Side-chain substitutions in a minibinder directed at SdhE

The starting design was a 92-residue minibinder that laid one face of its β-sheet against the FAD assembly factor SdhE from Gammaproteobacteria. All structures and outcomes described here were computational predictions, and none was measured in a laboratory.

Target sequence: MSEQNLNAEEHIRRLRWHCRRGIKEVEVLLVPFFEERYTQLNPQDQQRFELLLEQHDVDMFEWFTHRSKPEDPDLAHIVSLVLSRVGS

Starting binder sequence: RRIRVIEGEIPYSSSNEEESLRKVIRSIKRILREYLGIELSDEEFDNLLKIAYRELFERGWPAVVLVNNDKYMVFLELEDGRIKYRVYIYED

This is the structural model for those sequences.
């Protein structure tokens, strides 16, 4: 197994761990999106998701519940994608 | 600016999963009418039931954010033989 494949697997494990959050509603939106959609995202959206995971739980909760909007357009985009998974 | 939270729970069994979810969605419908004046149509009701069943019982996620819009959010969770629900109502 190549070193790049091992590094990719380690990267995925770290992201999965980071999807666990102190606010349950945030976690419930992040975990299924990661498991069902992350590997199918283009590289830019993957990078946006990684940026999202670096944000504080309270900020994400406010964005996901429409109480505020991210100022960063990349964060605004990925928040919209996460919210779009459930529906129709 | 304030979020109001209304909570409840309904027991379920493996033989009546859909019926129990239907009871939960009826409770949510009553809450939305009472606090927001929103009447879910039969089509909206059926769509929510379909999504909840798919996520919790077909895909096996232990919880789902069933509805999320600029007025309210509905959260469902399976725990200890119960379907727990929370309705977050945005007051501003």
């Amino acid at each position: 197994m190549s070193e790049q494949n091992l590094n990719a697997e380690e990267h995925i494990r770290r992201l999965r761990w980071h999807c666990r959050r102190g606010i349950k509603e945030v976690e419930v939106l992040l975990v299924p999106f990661f498991e069902e959609r992350y590997t199918q995202l283009n590289p830019q959206d993957q990078q946006r998701f990684e940026l999202l995971l670096e944000q504080h739980d309270v900020d994400m909760f406010e964005w996901f519940t429409h109480r505020s909007k991210p100022e960063d357009p990349d964060l605004a985009h990925i928040v919209s994608l996460v919210l779009s998974r459930v529906g129709s | 600016r304030r979020i109001r939270v209304i909570e409840g729970e309904i027991p379920y069994s493996s033989s009546n999963e859909e019926e129990s979810l239907r009871k939960v969605i009826r409770s949510i419908k009553r809450i939305l009418r009472e606090y927001l004046g929103i009447e879910l149509s039969d089509e909206e009701f059926d769509n929510l039931l379909k999504i909840a069943y798919r996520e919790l019982f077909e895909r096996g996620w232990p919880a789902v954010v069933l509805v999320n819009n600029d007025k309210y959010m509905v959260f469902l969770e399976l725990e200890d033989g119960r379907i727990k629900y929370r309705v977050y109502i945005y007051e501003d």

The sheet covered a helical stretch of the target comprising Lys24, Glu25, Val28 and Leu29. Binder residues Ala63, Val65, Met73 and Phe75 supplied nonpolar contacts there. The binder's Glu77 formed a salt bridge with target Lys24, while its Arg86 and Tyr88 engaged target Glu25.

On one flank, binder Trp61 lay over target Pro32 and its neighbours, and binder Glu55 and Arg59 paired with target Arg85 and Glu36, respectively. On the other, binder Ile3, Asn68, Tyr90 and Asp92 met the target segment from Phe64 to Arg67. Each step made substitutions in the best binder so far, termed the template, and was judged against it.

With E77I, the first step, predicted binding weakened sharply. Isoleucine on the third strand still touched target Lys24 but could not form the glutamate's salt bridge. The pose also shifted, and binder Trp61 lost its hydrogen bond to target Glu36. Nonpolar contact alone therefore seemed a poor replacement for a carboxylate beside this lysine.

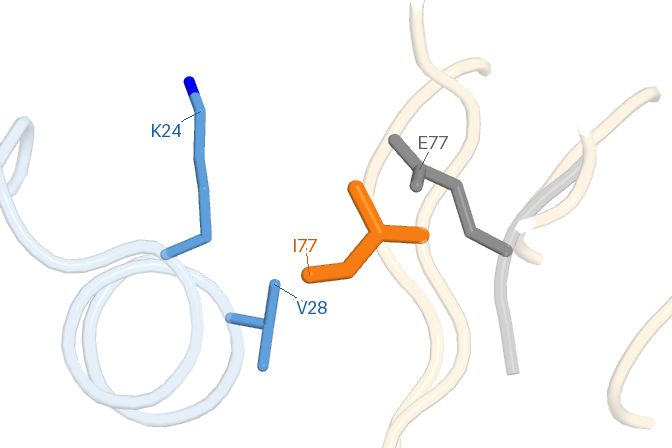
E77I is shown near target Lys24 and Val28, with the old side chain in gray, the new one in orange and target residues in blue. Here and below, any dashes link polar atoms that lie close in one sampled model; the discussion ignores those that don't recur across predictions.

The variant carrying R54Q, V65F and Y88M had a much lower predicted affinity than the template. It could not be placed reliably on the target. In the template, Arg54 had no stable contact, Val65 rested against target Leu29, and Tyr88 hydrogen-bonded to target Glu25. Losing the tyrosine hydroxyl or crowding the leucine with a larger ring could each have contributed.

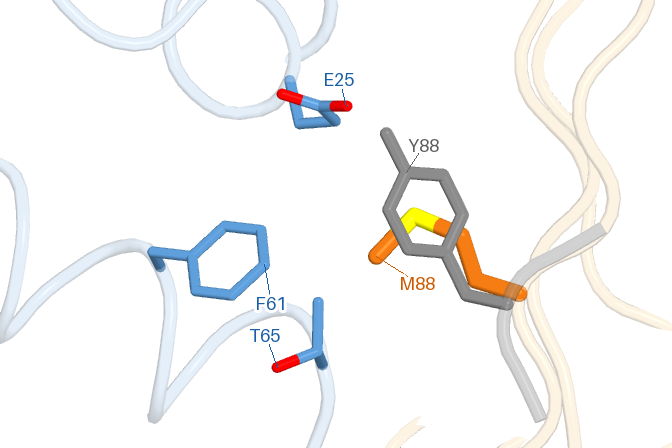
Y88M is shown with target Glu25, Phe61 and Thr65.

In terms of modelled binding, the loop substitutions W61F and D70E made the binder far inferior to the template. No dependable binding geometry emerged. Binder Trp61 had covered target Val31, Pro32, Glu35 and Glu36 and donated a hydrogen bond to the last, which a phenylalanine side chain cannot do. Binder Asp70 had only grazed target His66, making the aromatic change the likelier, though unproven, cause.

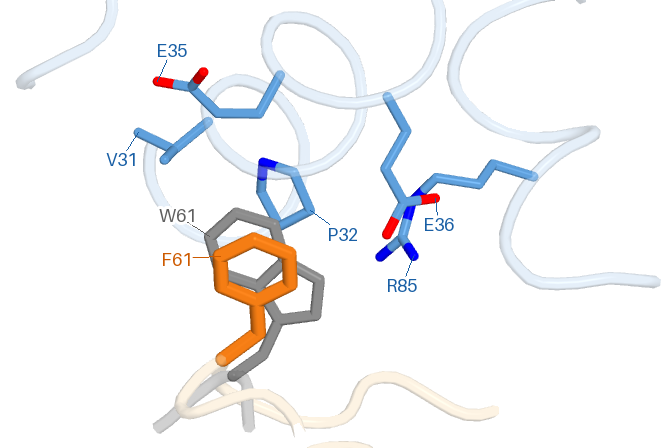
W61F is shown with target Val31, Pro32, Glu35, Glu36 and Arg85.

In the presence of I3M and M73F, predicted binding was enhanced. On the third strand, Phe73 kept the methionine's contacts with target Glu25 and Thr65 but not Phe61. On the first, Met3 gave up the isoleucine's contact with target Arg67. These contacts did not explain the gain, although a rigid ring may have fitted the surface better than a flexible chain. This variant became the template.

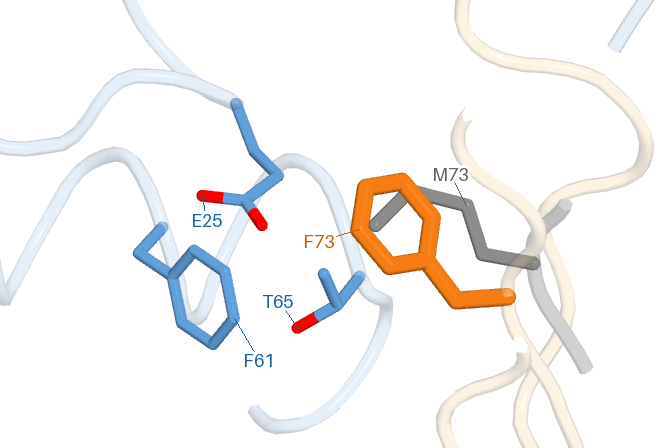
M73F is shown with target Glu25, Phe61 and Thr65.

Combining R1N, R54V and K71R gave a large predicted impairment. Binder Arg1 had leaned on target Arg67 despite their like charges, whereas asparagine scarcely reached it. Val54 lost the arginine's marginal contact with target Arg85 and Val86, and loop position 71 had no stable partner before or after. Such modest changes offered no clear explanation.

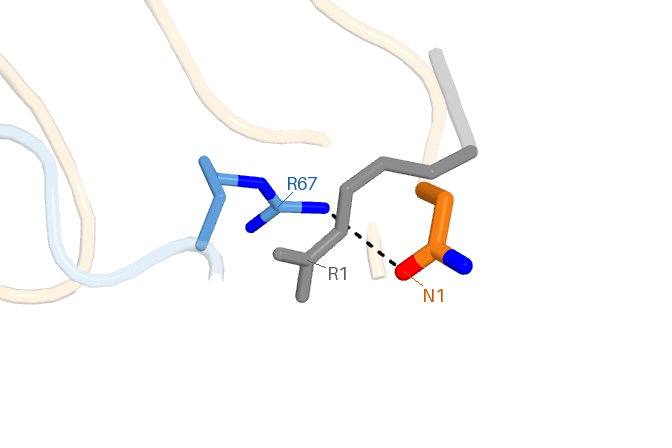
R1N is shown near target Arg67, with the old binder laid onto the new pose.

With E55Y, computed binding weakened greatly. Tyrosine on the binder's second helix replaced the salt bridge to target Arg85 with a hydrogen bond, and binder Trp61 lost both its contact with target Glu35 and its hydrogen bond to Glu36. A bulky neutral residue apparently could not stand in for the charge pair, even though it removed a negative charge from beside target Glu36.

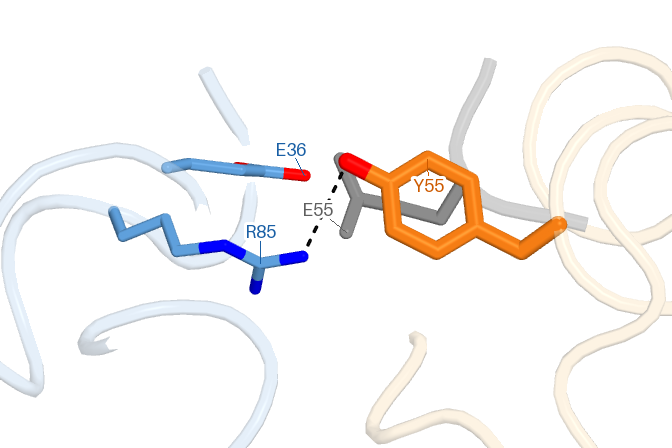
E55Y is shown with target Glu36 and Arg85.

The modelled affinity of the E55S and Y90G variant was far below that of the template, and its position on the target was uncertain. Serine removed the charge that had paired with target Arg85, and glycine removed the ring that had lain against target Thr65 and Arg67. Glycine also tends to destabilize β-strands, so either substitution could have been responsible.

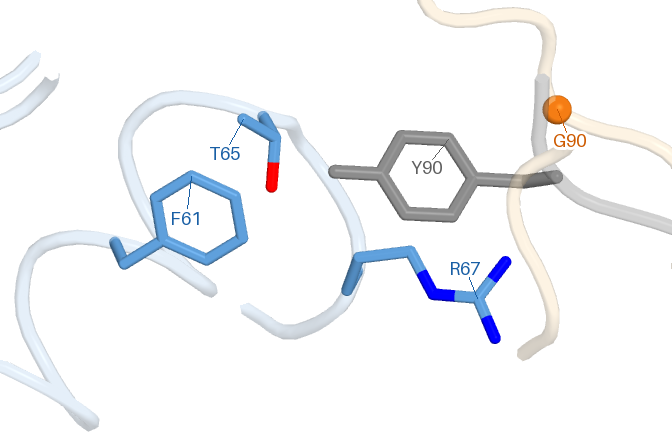
Y90G is shown with target Phe61, Thr65 and Arg67.

D70W and F75M together were predicted to make the binder markedly inferior to the template. Trp70 turned a glancing loop contact into a hydrogen bond with target His66 and also reached Leu83. Met75, however, kept target Lys24 and Val28 while losing Glu25, and binder Trp61 no longer hydrogen-bonded to target Glu36. The added loop contacts may have come at the expense of the sheet's fit.

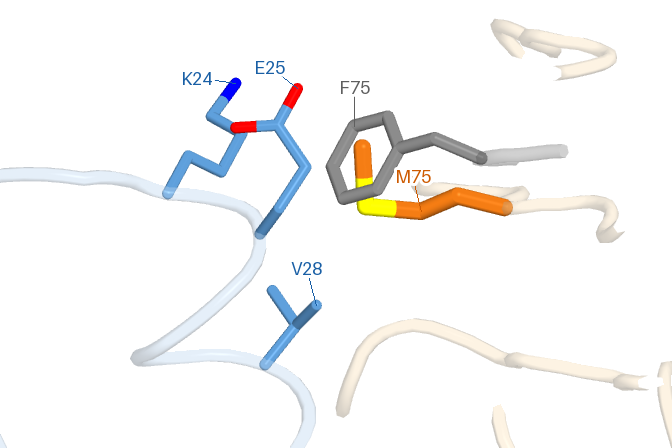
F75M is shown with target Lys24, Glu25 and Val28.

In the presence of F73Y, F75I and R86Q, modelled binding was greatly diminished. Tyr73 retained target Glu25 but lost Thr65, and the smaller Ile75 only brushed target Lys24 and Val28. Neutral Gln86 gave up the salt bridge to target Glu25. The grip on the target helix thus appeared to loosen in several places, with no single substitution isolated as the cause.

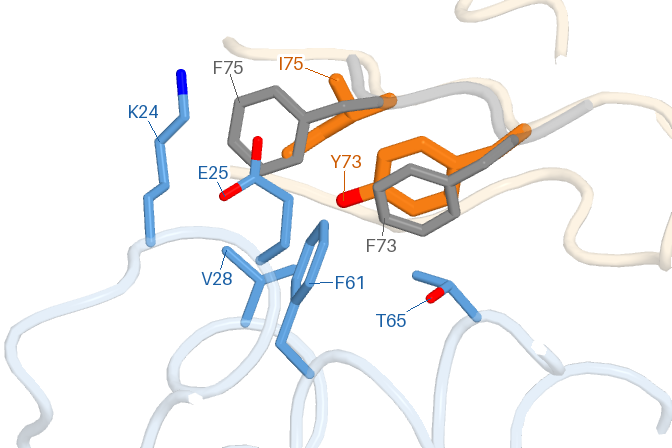
F73Y and F75I are shown with target Lys24, Glu25, Val28, Phe61 and Thr65.

R54M, E55R and R59E, all on the second helix, amounted to a severe predicted impairment. The charge reversals placed binder Arg55 near target Arg85 and binder Glu59 near target Glu36, turning salt bridges into like-charge pairs. Met54 made no stable contact. Repulsion plausibly outweighed a new salt bridge between binder Glu79 and target Lys24.

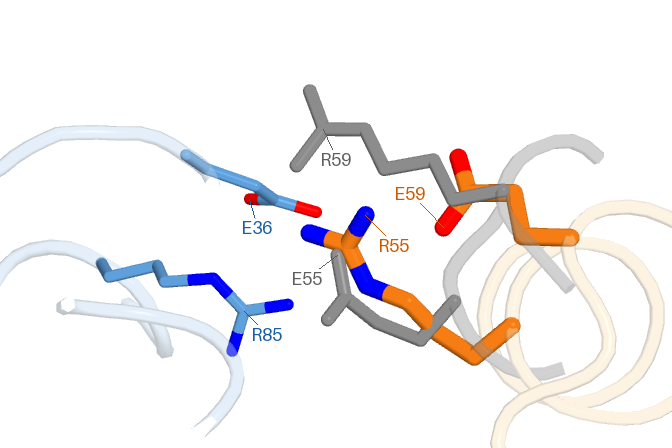
R59E and E55R are shown with target Glu36 and Arg85.

With K71Y, F73Y and E77Y, expected binding fell steeply. Tyr71, like the lysine before it, had no lasting contact, and Tyr73 touched target Glu25 and Thr65 just as phenylalanine had. Tyr77 stayed against target Lys24 but lost the salt bridge. That loss echoed E77I and was the most evident candidate, although the added hydroxyl at position 73 could not be excluded.

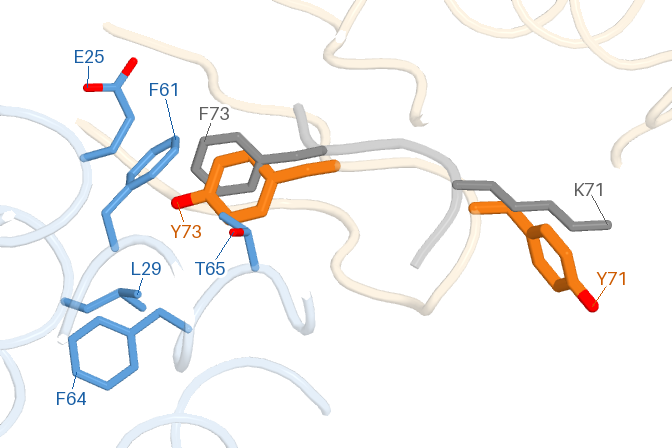
F73Y and K71Y are shown with target Glu25, Leu29, Phe61, Phe64 and Thr65.

In terms of predicted binding, Y90N left the binder roughly on par with the template. Asparagine on the fourth strand traded the ring's contacts with target Thr65 and Arg67 for a hydrogen bond to the Thr65 backbone. Binder Arg1, Met3 and Val65 gained contacts, while Trp61 disengaged from target Glu36. The gains and losses may have cancelled, and the substitution was not adopted at this step.

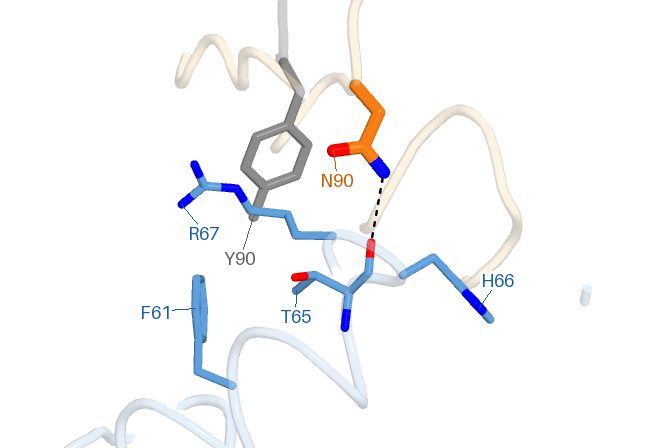
Y90N is shown with target Phe61, Thr65, His66 and Arg67.

In the presence of F73V and E77Q, computed binding was much diminished. The short Val73 reached target Thr65 but no longer Glu25, and Gln77 lost stable contact with target Lys24. Because glutamine is close to glutamate in size, this suggested that charge held position 77 to the lysine, though the missing ring could also have lowered the predicted affinity.

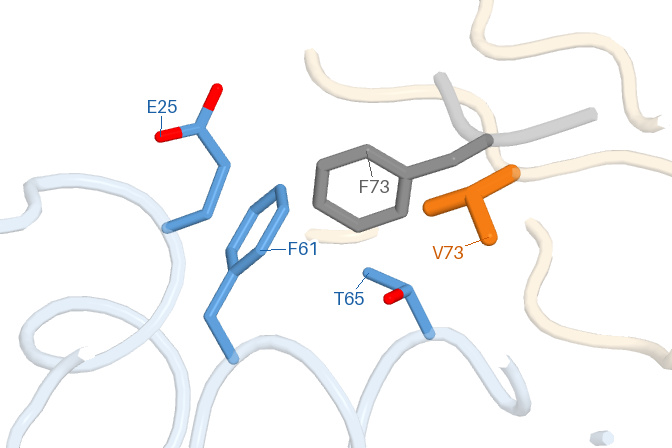
F73V is shown with target Glu25, Phe61 and Thr65.

The variant with K50R, W61Y and N68A had a higher predicted affinity than the template. Tyr61 covered less of the target than tryptophan had, but preserved the Pro32 contact and the hydrogen bond to Glu36. Binder Asn68 had hydrogen-bonded to target Phe64 and His66, whereas Ala68 bonded backbone to backbone with target Gly87. Binder Asn69 took over the bond to His66, and Val65 and Val67 reached target Val86 and Ser88, respectively. Position 50 remained without a stable contact. Closer engagement of the target's C-terminal tail may have produced the gain, and all three substitutions entered the template.

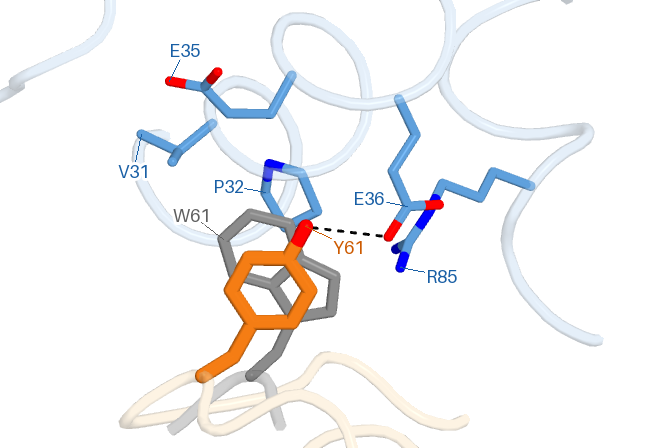
W61Y is shown with target Val31, Pro32, Glu35, Glu36 and Arg85.

I25L, E44K and F73M made the binder inferior to this template in modelled binding. Position 25 on the first helix remained without a target partner, and Lys44 on the second gained a hydrogen bond to the backbone of target Ser88. Binder Phe73 had by now been touching target Leu29 and Phe64 as well as Glu25 and Thr65, but methionine kept only the latter pair. Binder Val65 also lost target Val86. The reduced nonpolar contact presumably outweighed the new bond.

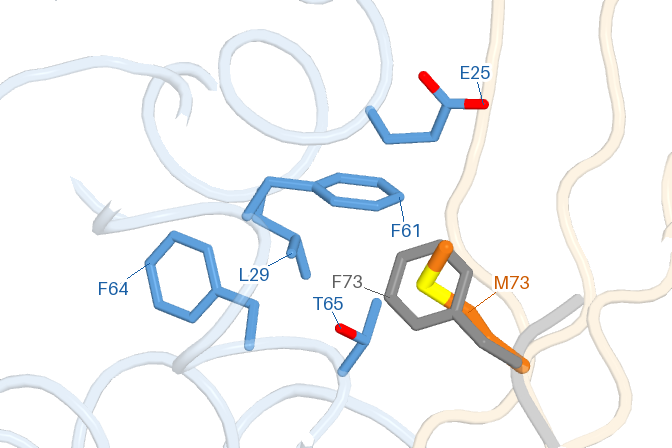
F73M is shown with target Glu25, Leu29, Phe61, Phe64 and Thr65.

When Y90N was introduced into the current template, predicted binding was enhanced. Asparagine shed the ring's contacts with target Thr65 and Arg67 but kept the hydrogen bond to the Thr65 backbone that tyrosine made in this setting. Binder Met3 settled against target Thr65, and the Arg1 backbone bonded to target Arg67. Unlike in the earlier Y90N step, position 61 held on to target Glu36, which may explain the different outcome. The substitution was carried forward.

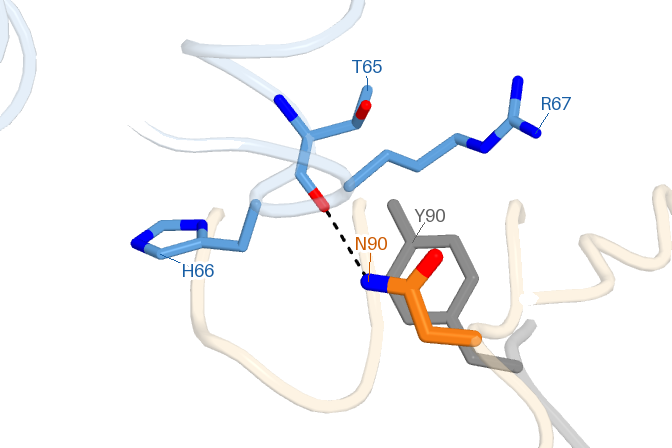
Y90N is shown with target Thr65, His66 and Arg67.

L66S brought a large computed impairment. Leucine on the second strand had only skimmed target Val86 and Gly87, and serine made no stable contact. Binder Val65 lost target Val86 and Met3 lost target Thr65, although Val67 gained target Leu83. The direct loss seemed too small to explain the result, so the leucine may have supported the binder's fold or positioned the strand.

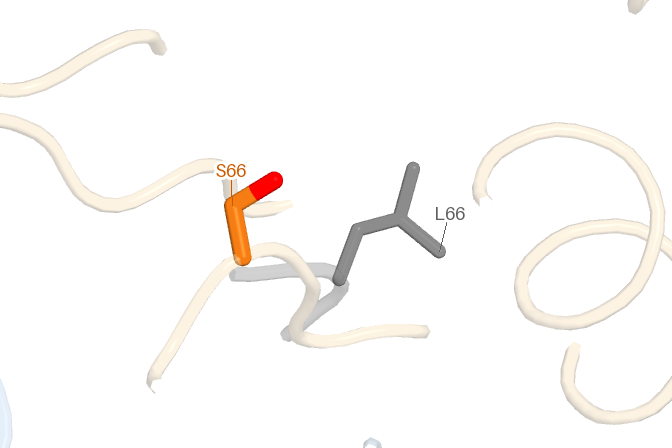
L66S is shown with the old binder laid onto the new pose and no target residue close enough to be drawn.

The best design overall carried I3M, K50R, W61Y, N68A, M73F and Y90N. It was predicted to bind far better than the starting design, and its interface was modelled with confidence.

Final binder sequence: RRMRVIEGEIPYSSSNEEESLRKVIRSIKRILREYLGIELSDEEFDNLLRIAYRELFERGYPAVVLVANDKYFVFLELEDGRIKYRVYINED

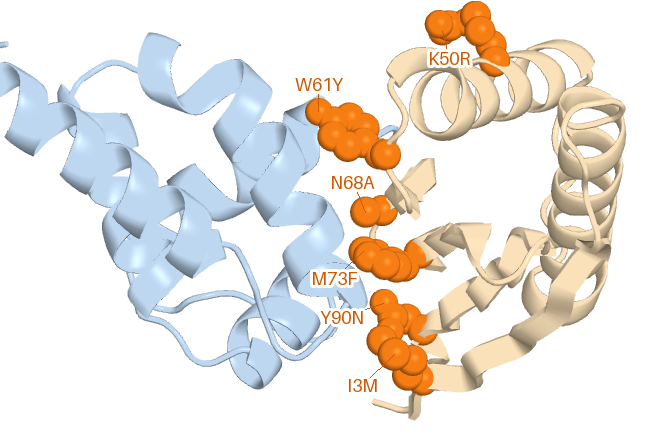
The whole final complex is shown with the target in pale blue, the binder in pale orange and side chains that differ from the start as orange spheres.

Taken together, the predictions favored an aromatic sheet face over the target surface running from Lys24 to Leu29 and across to Phe64 and Thr65. The best design had phenylalanine at binder positions 73 and 75, with the smaller Ala63 and Val65 alongside and Arg86 and Tyr88 engaging target Glu25, although none of these positions was varied alone. The predictions also favored complementary charges: binder Glu55 opposite target Arg85, Arg59 opposite target Glu36, and Glu77 beside target Lys24. Single substitutions supported both glutamates, though Glu77 touched the lysine without a salt bridge in the final model.

At the edges, the predictions favored an aromatic hydrogen-bond donor at binder position 61 for target Pro32 and Glu36, and backbone hydrogen bonds from positions 68 and 69 to target Gly87 and His66. In that setting, asparagine at position 90 suited the backbone of target Thr65, with binder Met3 providing nonpolar contact nearby. They disfavored variants that neutralized or reversed the paired charges, shrank the central rings, removed the donor at position 61, or replaced Leu66 with a small polar residue, even where new contacts appeared elsewhere.